# Reading side-chain substitutions in a minibinder for an AcrR-family regulator

The target is a DNA-binding transcriptional regulator of the AcrR family: MSEIVGLANVPRAASSRFAAIGKLGCPVSTVTRRGAGREAAICQAVVELLNETSYESVTMDAVAARAKASKATIYRRWSNKNDLVVDALRRVFEGMDDVLIDTGSLRDDIVARMQRQLQDPVLLSANTAALKSLVYAASDDEAFAASLRETLRDAQFAALQGLLDRAFRRGEVRRPVDAALVFEVAQAQFCARTGVDAKCVDAGYVQHLVDDVLMPVIRHAGAIPTS

The starting design is an 86-residue minibinder: MSAEEELRRLLEELERSGEADPEIVERMLRVMMGADFDEISDDLFIRAVRFLVEHGLPQQANIVVVDHFFEVWEYLLYGRRRRRRR

The site is mostly helical. The binder's helix 3 lies against target P121, V122, S125 and A129. Its helix 4 runs from the target loop around C200, past hydrophobic residues such as L124, L131 and F190, to R149 and R153.

All structures and binding effects here come from computation, not measurement. Each variant is made from, and compared with, the best design so far, called the working design.

## I63→T

Binder I63, in helix 4, rests against target A198, K199 and C200. With threonine there, the modelled interface improves, and this becomes the working design.

T63 touches target T194 and C200 and hydrogen-bonds to the backbone of V201. Binder N62 gives up its own bond to that backbone and bonds to the backbone of target L118 instead. A small polar side chain probably suits this spot because the loop offers backbone partners that isoleucine's side chain cannot use.

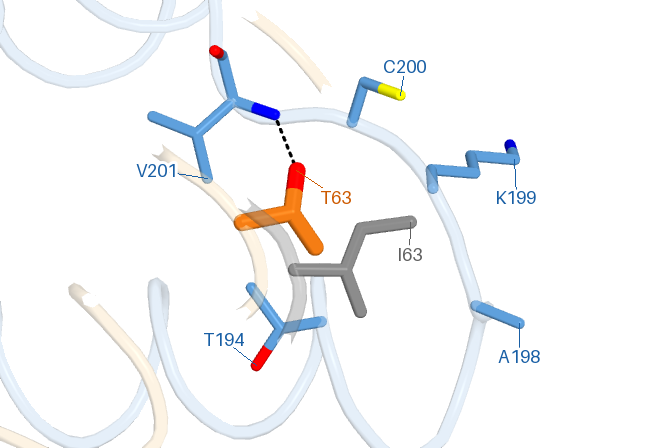
I63→T beside target T194, C200 and V201, with the old side chain gray, the new one orange and target residues blue. Only one of the repeated predictions is pictured each time, with dashes for its possible hydrogen bonds; the discussion ignores those that don't recur across predictions.

## F70→M

Binder F70, in helix 4, contacts target F183, Q187 and F190. Methionine is computed to be unfavorable, so F70 stays.

M70 keeps Q187 and F190 and reaches C191, but loses F183. A flexible chain may fill the space between the target's phenylalanines less well than a rigid ring.

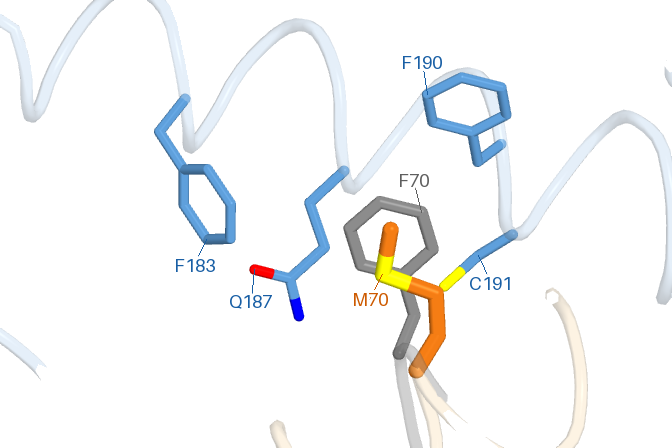
F70→M with target F183, Q187, F190 and C191.

## V49→T/V65→I

Binder V49, in helix 3, sits against target P121 and V122, while V65, in helix 4, meets L124 and S125. The variant ranks worse and is set aside.

Both positions keep their partners, with T49 adding S125 and I65 adding P121, so the contacts do not explain the result. A hydroxyl on a nonpolar patch or crowding at 65 could be responsible, but the pair cannot be separated.

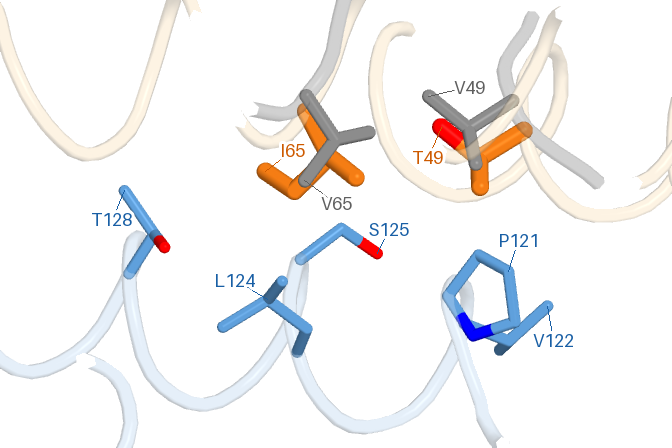
V49→T/V65→I among target P121, V122, L124 and S125.

## E74→P

Binder E74, in helix 4, only grazes target Q187. The modelled interface deteriorates sharply with proline, and E74 is retained.

P74 makes no lasting target contact, and the binder adopts a different pose. Proline lacks the amide hydrogen needed for helical hydrogen bonding, so it probably distorts the main binding helix. Even a residue with little contact can matter through its backbone.

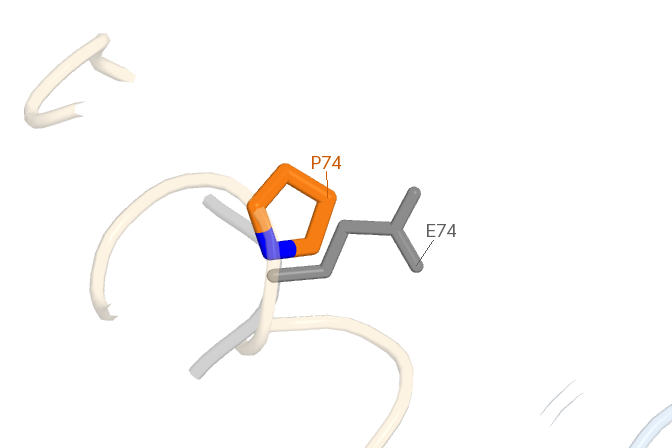
E74→P, with the earlier binder superimposed on the variant's pose and no target residue near enough to draw.

## D42→W

Binder D42, in helix 3, touches target A129 and forms a salt bridge with K132. Tryptophan is predicted to be strongly deleterious and is discarded.

The variant cannot be placed reliably on the target, so there are no new contacts to interpret. Removing the charge partner of K132 and adding a bulky ring may both contribute.

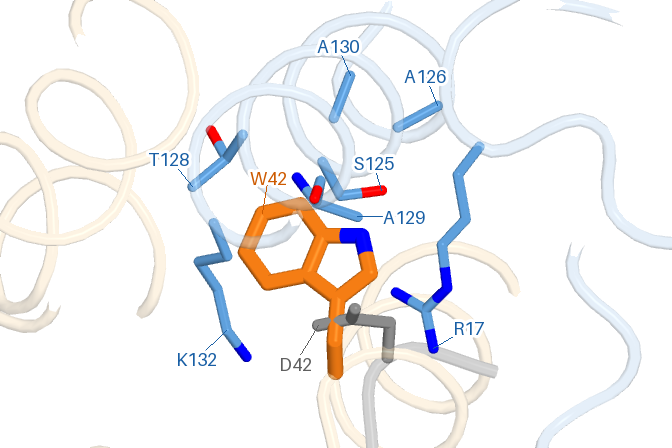
D42→W, superimposed on the earlier design's pose, near target S125, A129 and K132.

## M33→N/T63→F

Binder M33, in helix 2, contacts target T194. T63 touches T194 and C200 and bonds to the V201 backbone. Together, the substitutions are expected to reduce affinity greatly, and neither is kept.

N33 only brushes T194 and G195. F63 spreads over T194 and A198 through C200, but the hydrogen bond is gone. Losing that bond plausibly hurts, although weaker nonpolar contact at 33 could also be to blame.

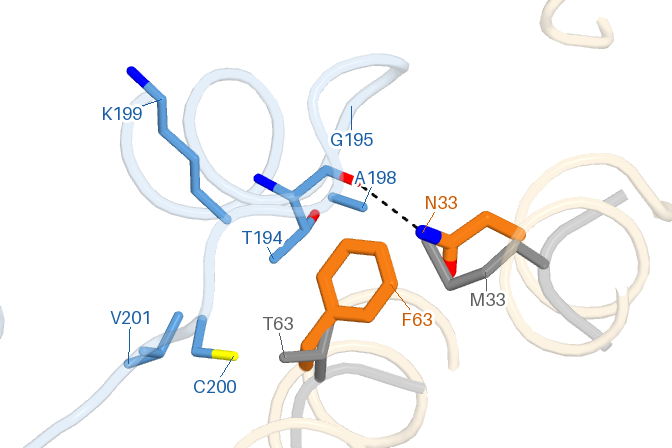
M33→N/T63→F around target T194, G195 and A198 through V201.

## F69→K

Binder F69, in helix 4, lies against target L124 and L131. Lysine ranks far worse, leaving the working design unchanged.

K69 retains only L124. The pose shifts, and binder M33, I46 and V49 lose contacts too. The leucines offer nothing to compensate a charge, which suggests that this position needs a hydrophobic group to hold the binder in place.

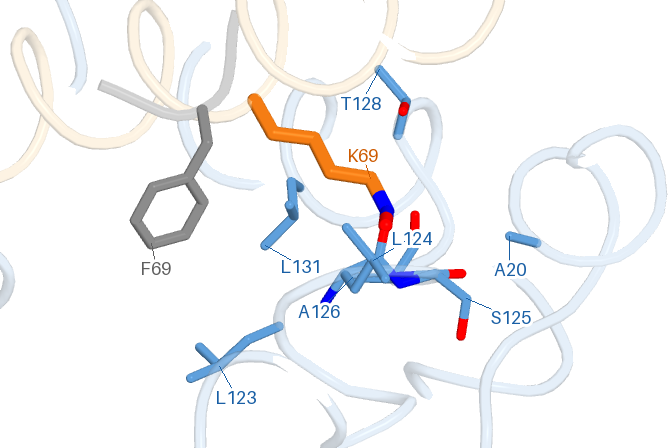
F69→K with target L124, T128 and L131.

## V49→D

Binder V49 covers target P121 and V122. Aspartate here is computed to be highly unfavorable, so valine remains.

D49 finds no stable partner, the binder shifts, and its helix 3 neighbors I46, R50 and V53 lose contacts. Stripping water from a carboxylate against a nonpolar surface is costly, which probably unseats the helix. The earlier T49 result fits a preference for nonpolar residues, though it involved a second substitution.

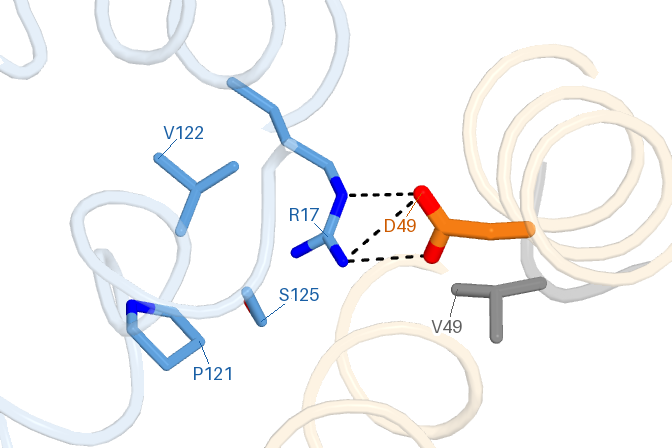
V49→D near target P121, V122 and S125.

## M33→F/V65→A

Binder M33 touches target T194, and V65 touches L124 and S125. This pair is predicted to be beneficial, and both substitutions enter the working design.

F33 meets target A198, while A65 contacts P121 and L124. Binder F70 trades F183 for C191, and L76 gains target L148. Alanine favors helices and may let helix 4 settle more comfortably, but the gain could equally come from position 33.

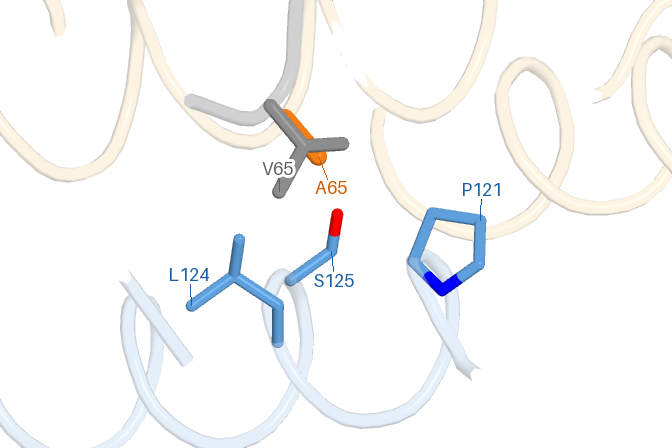
V65→A with target P121, L124 and S125.

## Q59→E

Binder Q59, in helix 4, contacts target C200 and D202. Glutamate is predicted to be neutral and is not adopted.

E59 keeps C200 but brings its negative charge close to D202. Water at this edge of the interface may soften the repulsion.

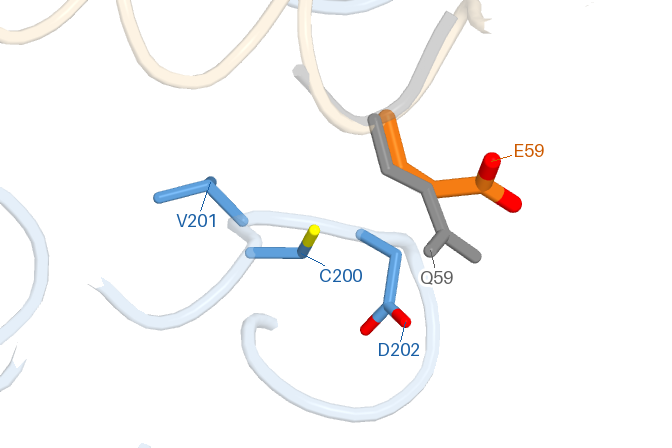
Q59→E beside target C200, V201 and D202.

## F33→I

Binder F33 rests on target A198. With isoleucine the design ranks about the same, so phenylalanine stays.

I33 also touches A198, although binder L76 loses target L148. An aromatic ring seems unnecessary here, since another hydrophobic side chain serves about equally well.

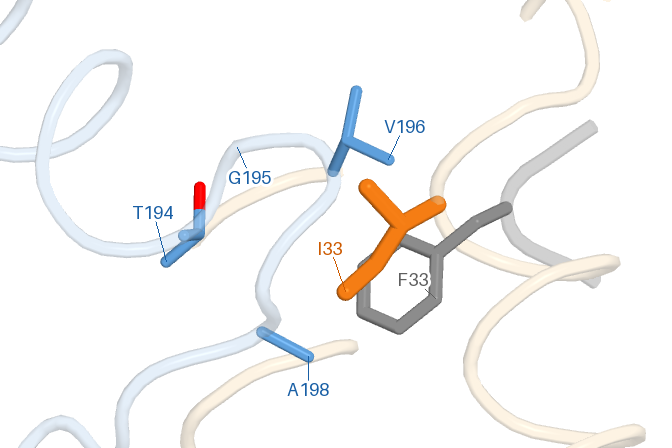
F33→I near target T194, G195 and A198.

## Y78→A

Binder Y78, in helix 4, makes only glancing contact with target R149. Alanine leaves the modelled interface about as good as before, and Y78 is kept.

A78 is similarly marginal, and binder D38 loses target Y136 without evident cost. The tyrosine ring probably contributes little. Unlike proline at 74, alanine replaces a peripheral side chain without threatening the helix.

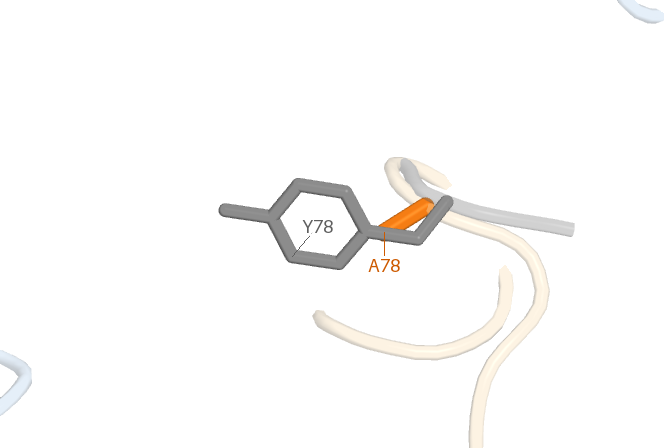
Y78→A, with no target residue near enough to draw.

## L77→M

Binder L77, in helix 4, contacts target R153. Methionine is expected to enhance affinity and is carried forward.

M77 reaches both R149 and R153. Binder L76 gains a backbone hydrogen bond with R149 while losing L152, D38 loses Y136, and F70 regains F183. Arginine has a nonpolar stretch beneath its charged tip, and slender, flexible methionine may follow those stretches better than branched leucine.

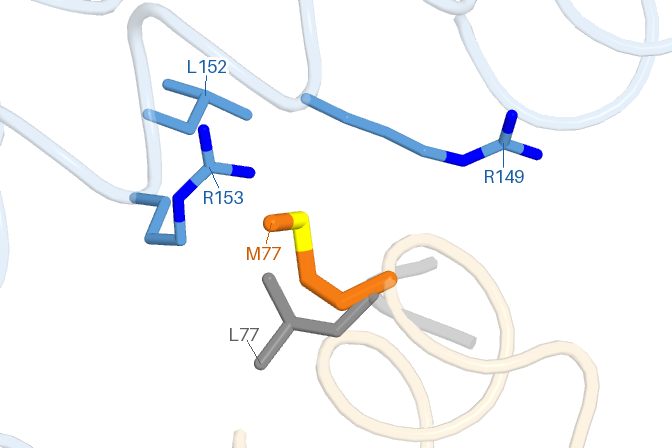
L77→M with target R149, L152 and R153.

## V66→L

Binder V66, in helix 4, touches target F190. Leucine makes no clear difference to the ranking, and the working design keeps valine.

L66 contacts target L124 instead. Exchanging one hydrophobic partner for another appears to be an even trade.

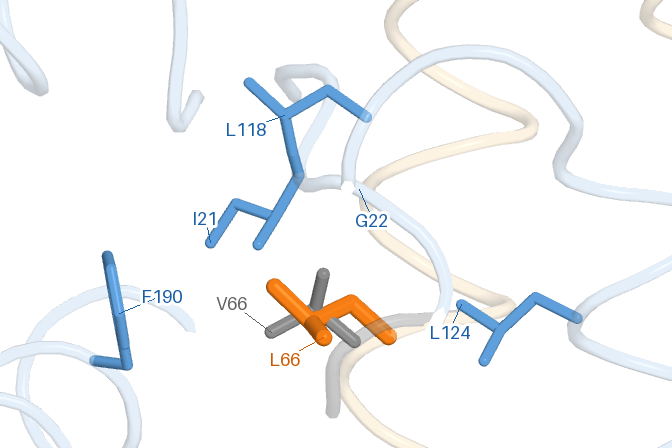
V66→L with target L118, L124 and F190.

## M77→Y

Binder M77 lies along target R149 and R153. The modelled interface deteriorates with tyrosine, so methionine is retained.

Y77 touches R153 and hydrogen-bonds to its backbone, but loses R149. Binder L76 trades L148 for R149 and D38 regains Y136, while W73 loses L152 and D42 loses its close packing with K132. Like leucine, the stiff ring engages only R153, which supports the idea that spanning both arginines matters. A new hydrogen bond does not guarantee a gain.

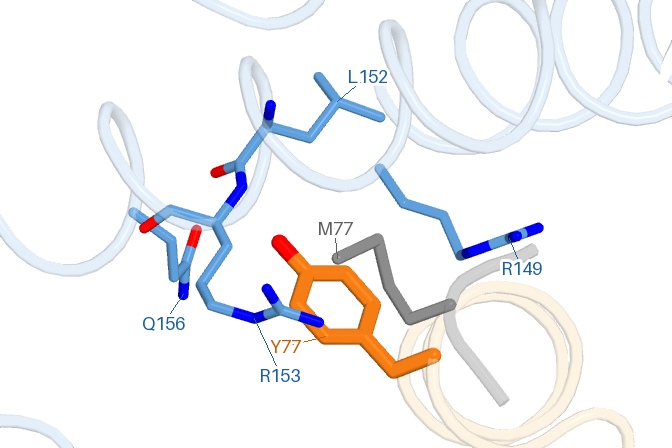
M77→Y with target R149, L152, R153 and Q156.

## The final design

The best design overall carries M33→F/I63→T/V65→A/L77→M: MSAEEELRRLLEELERSGEADPEIVERMLRVMFGADFDEISDDLFIRAVRFLVEHGLPQQANTVAVDHFFEVWEYLMYGRRRRRRR

It ranks far better than the start, and its interface is predicted with confidence. In this final model, binder F33 contacts target T194.

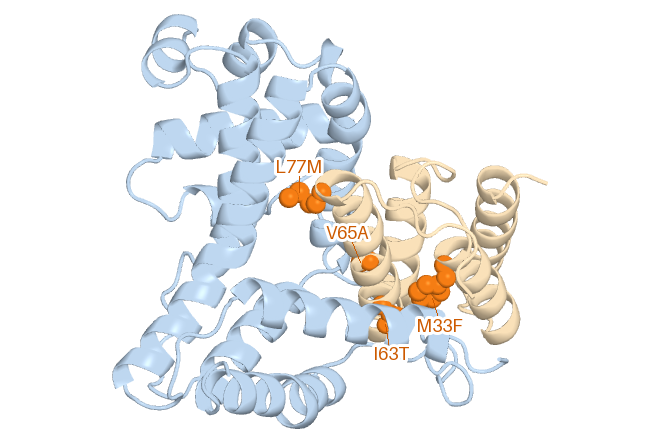
The final complex, with the target pale blue, the binder pale orange and side chains that differ from the start as orange spheres.

## What this target wants

The predictions favor a hydrophobic core along the binder's helices 3 and 4. Binder F69 covers target L124 and L131, F70 sits between F183 and F190, and V49 covers P121 and V122. Binder W73 and L76 also contact hydrophobic target residues, but were never varied.

Around that core, the predictions favor a small hydrogen-bonding residue at binder position 63 for the target's V201 backbone, aspartate at 42 for K132, and flexible methionine at 77 for R149 and R153. A hydrophobic residue at 33 and alanine at 65 do well together, though their separate contributions are unknown. Positions 59, 66 and 78 tolerate the alternatives tried.

The computed outcomes argue against charges at binder positions 49 and 69, proline within helix 4, and replacing the ring at 70 with methionine. They also discourage bulky aromatics at 42 and 77, and possibly at 63.